The target is cysteine dioxygenase from Solirubrobacterales.

Target sequence: MTELELEELVRELAEDRSKWEHLVRHSREQREYVELHRDDDVAVWLICWMDEHDTGFHDHDLSSGAVAVAEGAVAEDRLALGGPPVTRVAHAGESFHFTAADIHRVRHCGDAPAVTIHAYSPPLWRMGAYEILPGGELRRHSLSYAEELRPLS

Starting minibinder sequence: MNLTEEDLAIVRAFIDEAVELADSRDDFRIRPEPGAVVFRVGDRTLVVPRSSRRIVEQIRRFLRRRR

This is the structural model for those sequences.
């Protein structure tokens, strides 16, 4: 699926509360994740945010994706060179997409808990975590998606 | 030691080619140097001169040799 098709999918799901509102769970200790759908082409997740929850800078390995905000707000920081990361805030009813090459961070913002719906195509297999080392060197470290995204049992 | 907007283009090209060749899963380091952007993947190094007009070809050759 293309990034624009993924964004349309997550926006439609976010607008239909009957599909997800009963699955929402918030924890101060960590983001909570629920897999809404998975097939060979796409995987869809519900993510619940509060407090200072933050993904760190990462990529999605070979997958493209999109995010829709169903409740509350999140901030997306995109890694830009020659300056600070570019930040946008997405509120309920808003969405964004990204390619496999994009490096970004998503974090909770505002006082109210947030709920987002994420889609990945192909389904997320691995991620890359990024660090800026002393001297400005950029390091990518590969992670399995199971290390960062744990399904609710 | 700032990565410029031009350096971002070189970094983006590297990531795009790695995704196409299914090599984006490797750990790597990216360092700007005078006249070049340097990529380290394992014990291998690619030096991309900022003046290069064959950036994509250099990157593809480097990534393909890992197969």
């Amino acid at each position: 699926m293309t990034e624009l098709e993924l964004e349309e999918l997550v926006r439609e799901l976010a607008e239909d509360r009957s599909k997800w509102e009963h699955l929402v769970r918030h924890s101060r200790e960590q983001r909570e994740y629920v897999e809404l759908h998975r097939d060979d082409d796409v995987a869809v997740w519900l993510i619940c945010w509060m407090d200072e929850h933050d993904t760190g800078f990462h990529d999605h390995d070979l997958s493209s994706g999109a995010v829709a905000v169903a409740e509350g707000a999140v901030a997306e920081d995109r890694l830009a060179l020659g300056g600070p990361p570019v930040t946008r805030v997405a509120h309920a009813g808003e969405s964004f997409h990204f390619t496999a090459a994009d490096i970004h961070r998503v974090r909770h913002c505002g006082d109210a808990p947030a709920v987002t719906i994420h889609a990945y195509s192909p389904p997320l297999w691995r991620m890359g975590a990024y660090e800026i080392l002393p001297g400005g060197e950029l390091r990518r470290h590969s992670l399995s998606y199971a290390e960062e995204l744990r399904p609710l049992s | 030691m700032n990565l410029t907007e031009e350096d971002l283009a070189i970094v983006r090209a590297f990531i795009d080619e790695a995704v196409e060749l299914a090599d984006s899963r490797d750990d790597f380091r990216i360092r700007p140097e005078p006249g070049a952007v340097v990529f380290r993947v394992g014990d291998r190094t690619l030096v991309v001169p900022r003046s290069s007009r064959r950036i994509v070809e250099q990157i593809r050759r480097f990534l393909r040799r890992r197969r």

All structures and binding effects here are computed predictions, so experiments could tell a different story.

Q: In round 1, is binding enhanced by changing the binder's serine 24 to histidine?

A: No, predicted binding is essentially unaltered. This loop serine only grazes the target's Asp61 and Leu62, and histidine finds no steady partner. The pose shifts, and binder Ile15 loses touch with target Ala101. The starting design remains the baseline, the best design so far and the one each round builds on.

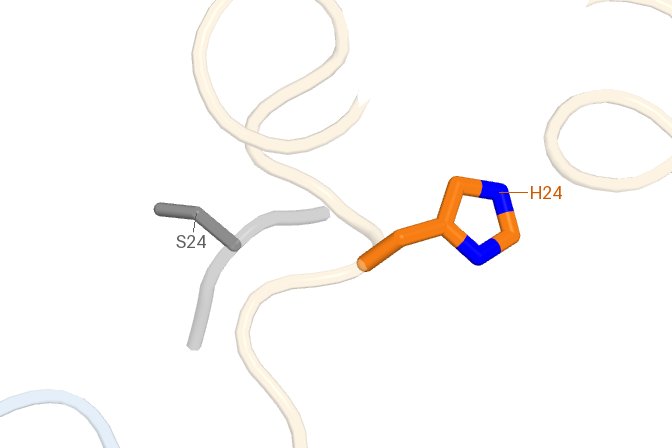
Serine 24 to histidine, with the old side chain gray and the new one orange; target residues, blue in other close-ups, are too distant to be drawn. The close-ups each come from a single predicted structure, whose polar contacts are dashed; the text follows the consensus of the predictions, so the two can differ.

Q: What is the verdict on leucine 8 to lysine, arginine 12 to lysine and phenylalanine 28 to asparagine?

A: Strongly detrimental, by prediction, and the baseline stays. The binder's Leu8 had rested against target Ala80 and Leu81, its Arg12 formed a salt bridge with target Asp102, and its Phe28 lay against target Arg140. The variant cannot be placed reliably. Making two hydrophobic contact residues polar is a plausible cause, though the substitutions cannot be judged separately.

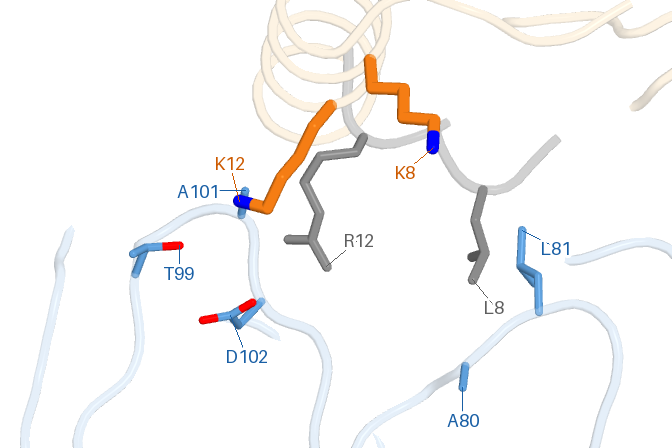
Arginine 12 to lysine and leucine 8 to lysine, overlaid on the earlier pose near target Ala80, Leu81, Ala101 and Asp102.

Q: Do leucine 8 to tyrosine, isoleucine 15 to methionine and phenylalanine 28 to glutamate render the binder less effective?

A: Yes, it is predicted to bind far less effectively, with no dependable pose. In the baseline, Leu8 and Ile15 on the binder's first helix meet nonpolar target residues, including Leu81 and Ile103. The replacements may fit these patches poorly, or a charge may be unwelcome at strand position 28.

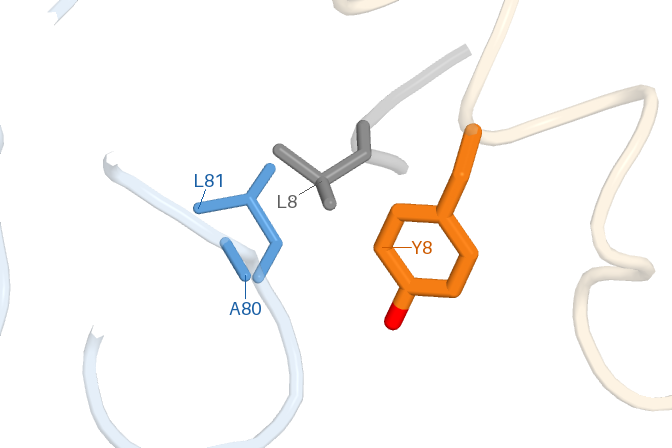
Leucine 8 to tyrosine, overlaid on the earlier pose beside target Ala80 and Leu81.

Q: How would you characterise the impact of arginine 25 to histidine on the bound state?

A: The modelled bound state is about as stable, so the baseline stays. The binder's loop residue Arg25 touched target Asp61 and used its backbone to hydrogen bond with Asp61, Arg140 and Ser142. Histidine leans on target Arg126 instead. A new backbone hydrogen bond from binder Ser24 to target Ser142 may help compensate.

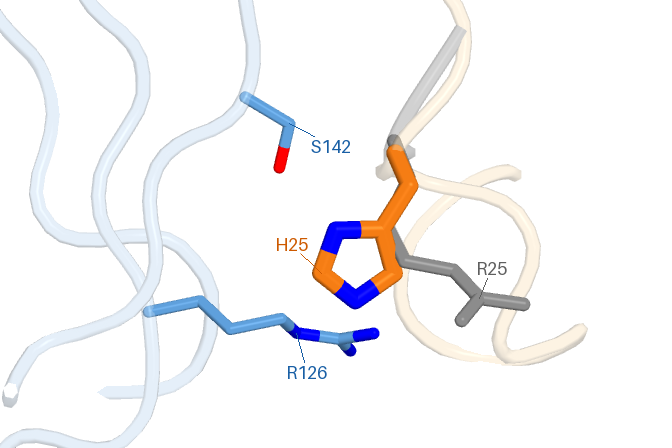
Arginine 25 to histidine, with target Arg126 and Ser142.

Q: Assume serine 24 to proline, arginine 25 to glutamate and isoleucine 30 to glutamine are introduced. Is binding predicted to drop?

A: Yes, it is predicted to drop steeply, and no trustworthy pose emerges. In the old arrangement, glutamate would sit near the target's negative Asp61, proline would constrain the binder's loop, and glutamine would replace a hydrophobic contact with target Leu138. Any of these could contribute.

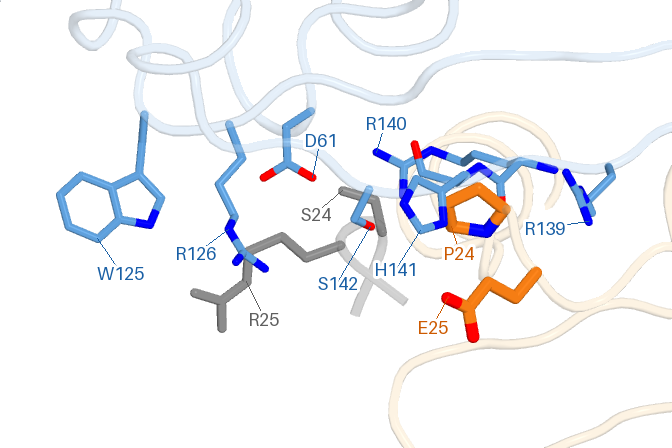
Arginine 25 to glutamate and serine 24 to proline, overlaid on the earlier pose near target Asp61, Arg126, Arg140 and Ser142.

Q: Is binding enhanced by leucine 3 to valine, isoleucine 15 to leucine and aspartate 27 to histidine?

A: No, predicted binding is greatly diminished. The binder's Leu3 had no lasting contact, its Ile15 sat against target Ala101 and Ile103, and its Asp27 touched target His141 while hydrogen bonding to the Ser142 backbone. With the variant's placement uncertain, this round cannot say which substitution matters.

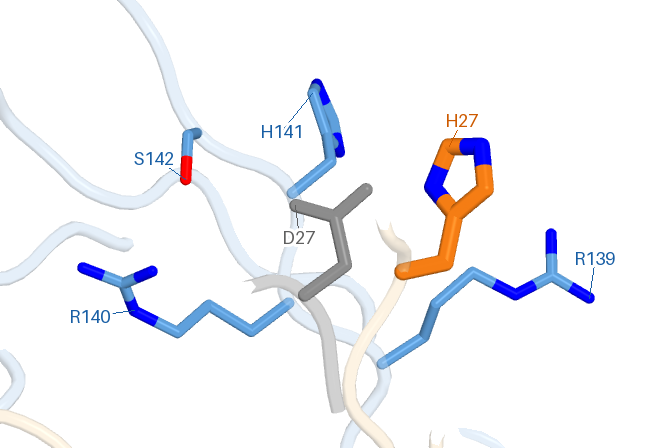
Aspartate 27 to histidine, beside target Arg139, Arg140, His141 and Ser142.

Q: And the verdict on aspartate 27 to tyrosine alone?

A: Detrimental in the prediction, which offers no convincing bound arrangement. The aspartate, on the binder's first strand, sat by target His141 and Ser142, with Arg139 nearby. A small acidic side chain probably suits this arginine-rich stretch better than a bulky neutral ring. The starting design is still the baseline.

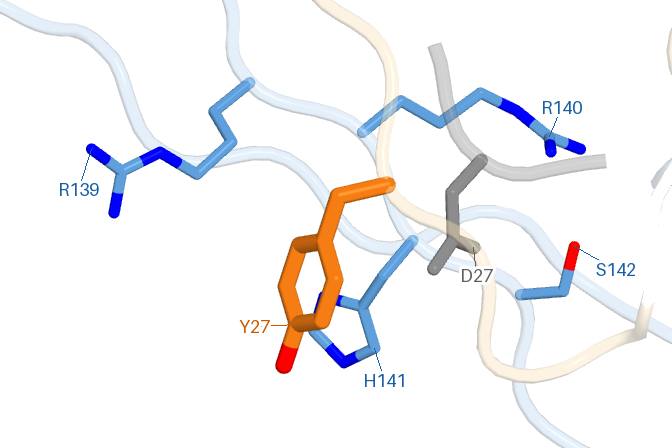
Aspartate 27 to tyrosine, beside the target strand from Arg139 to Ser142.

Q: Do isoleucine 15 to leucine, valine 19 to alanine and arginine 25 to proline make the binder less effective?

A: No, it is predicted to bind more effectively, and all three enter the baseline. Leu15 keeps the helix's contacts with target Ala101 and Ile103, while position 19 moves from target Ala100 to Leu62. Binder Pro25 makes little contact itself, but its neighbours gain backbone hydrogen bonds: Ser24 with target Arg126, and Asp26 with target Ser142. Proline may hold the loop in a useful shape, although its contribution is not isolated.

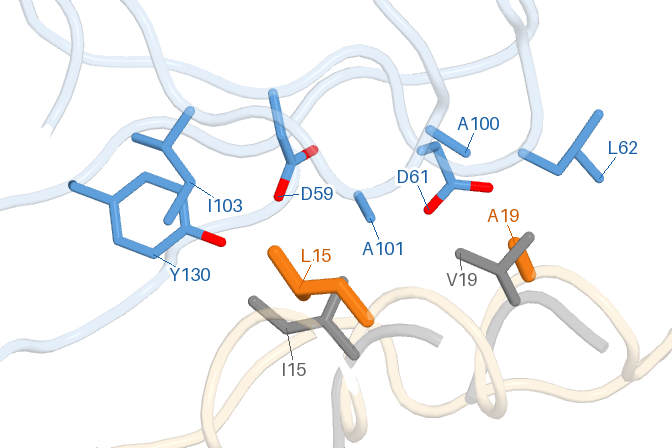
Isoleucine 15 to leucine and valine 19 to alanine, among target Leu62, Ala100, Ala101 and Ile103.

Q: How do arginine 12 to glutamine, phenylalanine 28 to proline and arginine 29 to phenylalanine affect the bound state?

A: It is predicted to be severely destabilised, leaving the pose unresolved. Binder Arg12 and Arg29 had formed salt bridges with target Asp102 and Glu137, respectively, and neither replacement is charged. Binder Phe28 had paired its backbone with that of target Arg140. Proline lacks an amide hydrogen and tends to disrupt such pairing, making it one reasonable suspect.

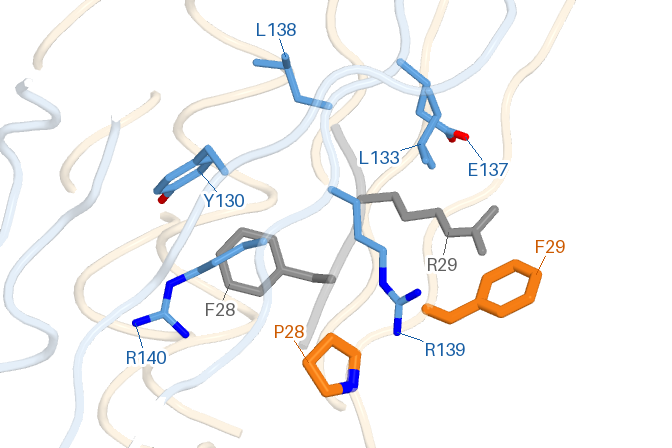
Arginine 29 to phenylalanine and phenylalanine 28 to proline, overlaid on the earlier pose near target Leu133, Glu137, Arg139 and Arg140.

Q: Suppose round 10 changes serine 24 to aspartate. Is binding predicted to drop?

A: Yes, it is predicted to drop. In this baseline the serine hydrogen bonds to target Arg126. Aspartate could in principle form a salt bridge there, but it only brushes the arginine, and binder Asp26 loses its backbone pairing with target Ser142. Loop geometry may count for more here than opposite charges.

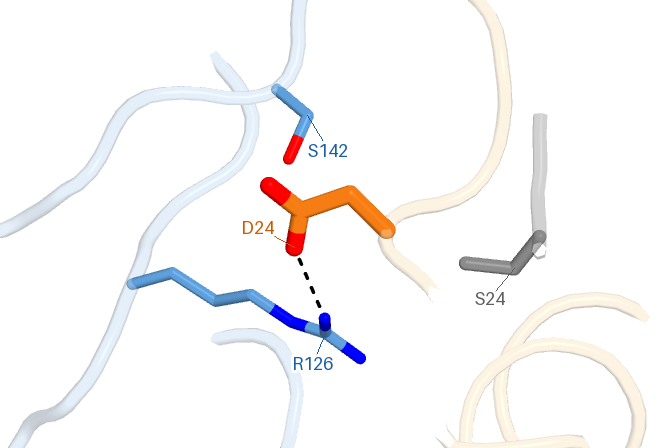
Serine 24 to aspartate, with target Arg126 and Ser142.

Q: Is binding enhanced by aspartate 26 to proline?

A: No, computed binding is essentially unaltered, and the baseline holds. Proline gives up a salt bridge to target Arg126 and hydrogen bonding to Ser142, keeping the backbone bond to Arg140. Gains elsewhere may offset this: binder Leu3 pairs with the backbone of target Gly82, and binder Ser24 and Pro25 reach target Asp61.

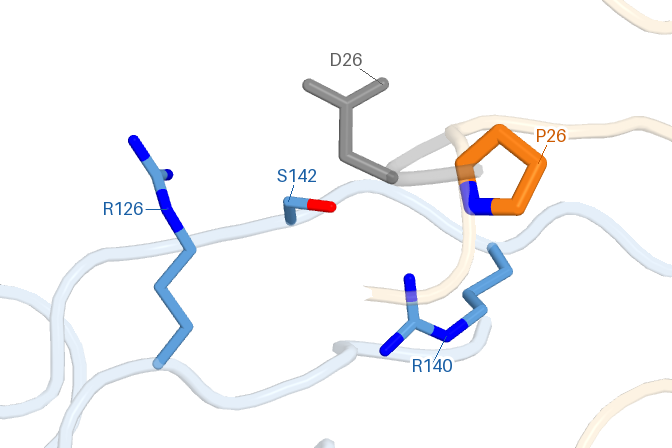
Aspartate 26 to proline, with target Arg126, Arg140 and Ser142.

Q: What is the verdict on arginine 12 to glutamine, aspartate 26 to glutamate and aspartate 27 to glutamate?

A: Highly beneficial, by prediction, and this becomes the baseline. On the binder's helix, Gln12 trades the salt bridge with target Asp102 for a hydrogen bond and rests against Ala101. Binder Glu26 keeps the backbone pairing with target Ser142 but drops the salt bridge to Arg126. Position 27 switches from target His141 to a salt bridge with Arg139, plausibly because glutamate reaches one carbon further. Binder Leu15 also gains contact with target Arg140, and binder Ala19 with target Asp61 and Arg126. The credit belongs to the three substitutions as a set.

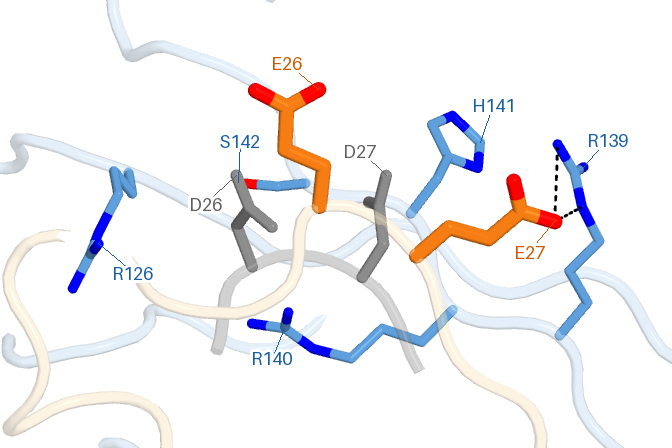
Aspartate 26 to glutamate and aspartate 27 to glutamate, with target Arg126, Arg139, His141 and Ser142.

Q: Does phenylalanine 28 to isoleucine render the binder less effective?

A: No, it is expected to bind more effectively, and isoleucine joins the baseline. Both residues lie against target Arg140 and pair with its backbone, so the contacts do not explain the gain. One possibility is that isoleucine, which branches close to the backbone, favours the strand shape while staying hydrophobic.

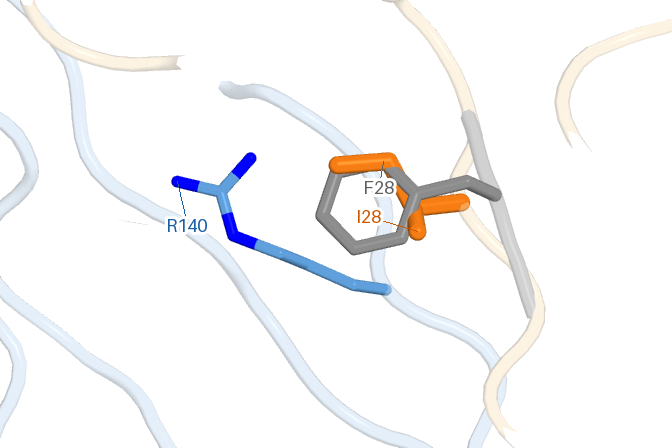
Phenylalanine 28 to isoleucine, against target Arg140.

Q: How would you characterise the impact of serine 24 to histidine on this baseline?

A: The modelled bound state is destabilised. Serine only skimmed target Arg126, whereas histidine presses against it and hydrogen bonds to Arg140. However, binder Ala22 loses its backbone hydrogen bond to target Arg126, which may outweigh those additions. The same substitution was neutral in round 1, so its effect seems to depend on the surrounding design.

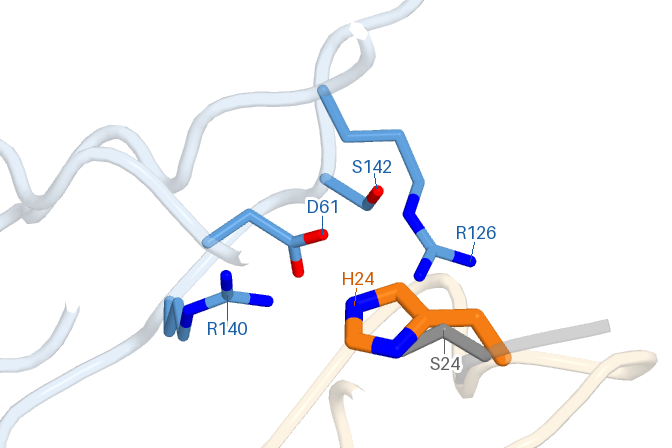
Serine 24 to histidine, among target Asp61, Arg126, Arg140 and Ser142.

Q: Assume glutamine 12 to arginine, arginine 29 to aspartate and serine 52 to aspartate are introduced. Is binding predicted to drop?

A: Yes, a large drop is predicted. Binder Arg12 still touches target Ala101 but lacks glutamine's hydrogen bond to Asp102, and loop position 52 stays out of contact. At binder position 29, the salt bridge with target Glu137 becomes a meeting of two negative charges. Aspartate does bridge to target Arg139, but that does not rescue the combination.

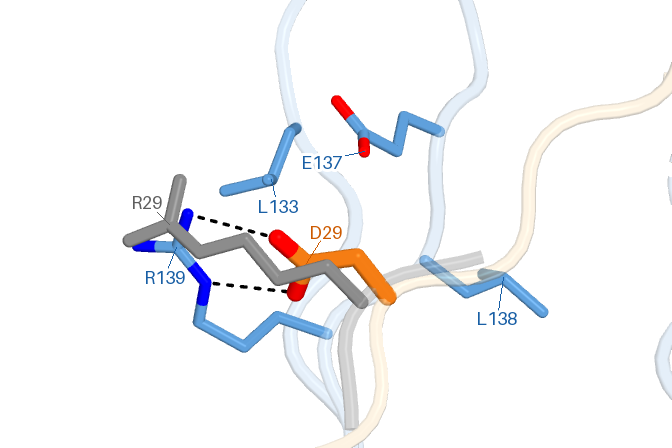
Arginine 29 to aspartate, with target Leu133, Glu137, Leu138 and Arg139.

Q: Is binding enhanced by threonine 4 to glycine?

A: No, predicted binding hardly changes, and the baseline keeps threonine. That residue, in the binder's opening loop, made only glancing contact with target Leu81 and Gly82. Flexible glycine pairs with the Leu81 backbone, and binder Asp7 and Val11 also reach that leucine. Meanwhile binder Met1 leaves target Gly136 and Leu138, so the changes may cancel.

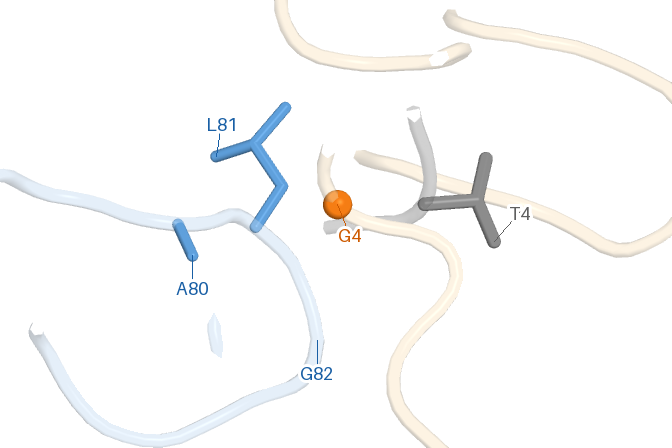
Threonine 4 to glycine, beside target Ala80, Leu81 and Gly82.

Q: What is the verdict on alanine 9 to glutamate, serine 24 to histidine and arginine 29 to alanine?

A: Detrimental to predicted binding. Helix position 9 has no steady partner either way, and binder His24 gains contacts with target Asp61 and Arg140. Alanine at 29 cannot keep the salt bridge to target Glu137, and binder Gln12 loses its hydrogen bond to target Asp102. Those losses may contribute, though histidine alone already weakened this baseline's predicted binding.

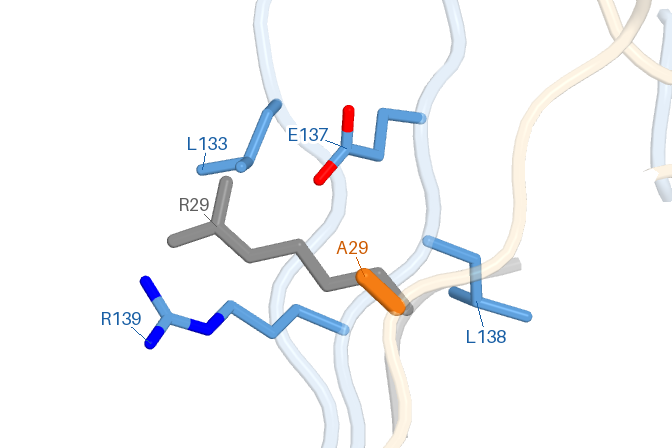
Arginine 29 to alanine, with target Leu133, Glu137, Leu138 and Arg139.

Q: Do threonine 4 to glycine, serine 24 to histidine and valine 41 to isoleucine leave the binder less effective?

A: Yes, it is computed to bind less effectively. Neither Gly4 nor Ile41, on the binder's second strand, holds a target contact. Binder His24 repeats the pattern of round 14, engaging target Arg126 and Arg140 while binder Ala22 loses its hydrogen bond. That resemblance makes histidine the likeliest cause.

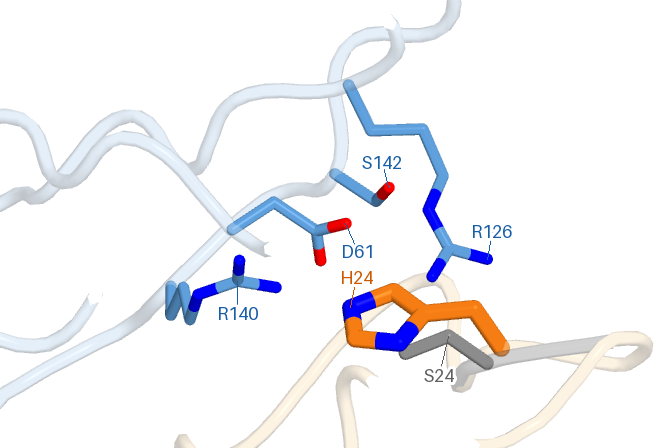
Serine 24 to histidine, near target Asp61, Arg126, Arg140 and Ser142.

Q: How do glutamate 17 to alanine, serine 24 to histidine and arginine 29 to alanine affect the bound state?

A: It is predicted to be greatly destabilised. Binder His24 meets target Asp61 and Arg140, but position 29 again loses its salt bridge to target Glu137. Binder Ala19 also lets go of target Asp61 and Arg126, and binder Arg40 comes near the like-charged target Arg139. Helix position 17 has no steady target contact before or after, so any effect from it is probably indirect.

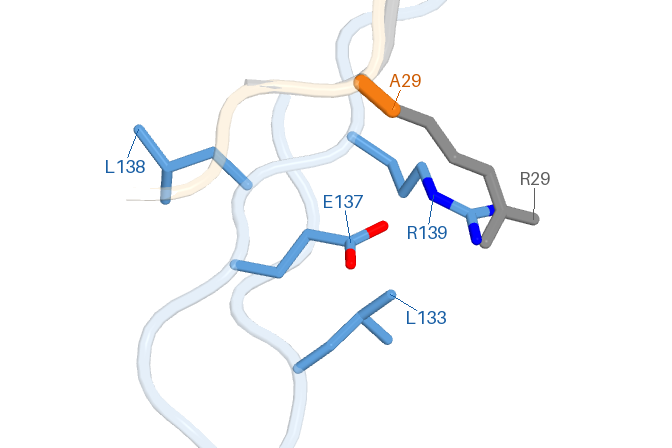
Arginine 29 to alanine, near target Leu133, Glu137, Leu138 and Arg139.

The best design overall is the baseline from round 13, predicted to bind far better than the start. It carries arginine 12 to glutamine, isoleucine 15 to leucine, valine 19 to alanine, arginine 25 to proline, aspartate 26 to glutamate, aspartate 27 to glutamate and phenylalanine 28 to isoleucine.

Final sequence: MNLTEEDLAIVQAFLDEAAELADSPEEIRIRPEPGAVVFRVGDRTLVVPRSSRRIVEQIRRFLRRRR

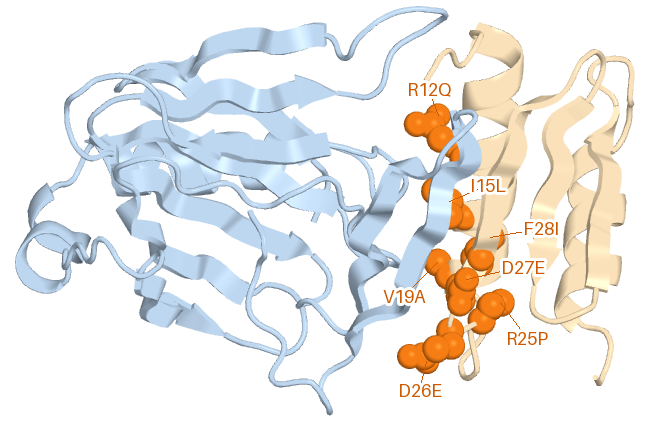
The final complex, with the target pale blue, the binder pale orange and the substituted side chains as orange spheres.

For this target, the predictions favour a binder that pairs with the strand from Glu137 to Ser142. Binder positions 26, 28 and 30 make backbone hydrogen bonds with target Ser142, Arg140 and Leu138, respectively. Position 28 does best with a hydrophobic residue, and isoleucine over phenylalanine is the only gain traced to a single substitution. The neighbouring side chains match the target's charges: binder Glu27 meets target Arg139, while binder Arg29 and Arg31 meet target Glu137.

On the binder's helix, the favoured combination is polar Gln12 for target Asp102, hydrophobic Leu15 for target Ala101 and Ile103, and small Ala19 beside target Asp61 and Leu62. The following loop, with Ser24, Pro25 and Glu26, offers backbone hydrogen bonds to target Arg126 through binder positions 21 and 22.

The predictions argue against aspartate or histidine at binder position 24 in the improved designs, and against aromatic rings at 27. With less certainty, because these came in combinations, they also discourage polar residues or proline at 28 and removing the positive charge at 29.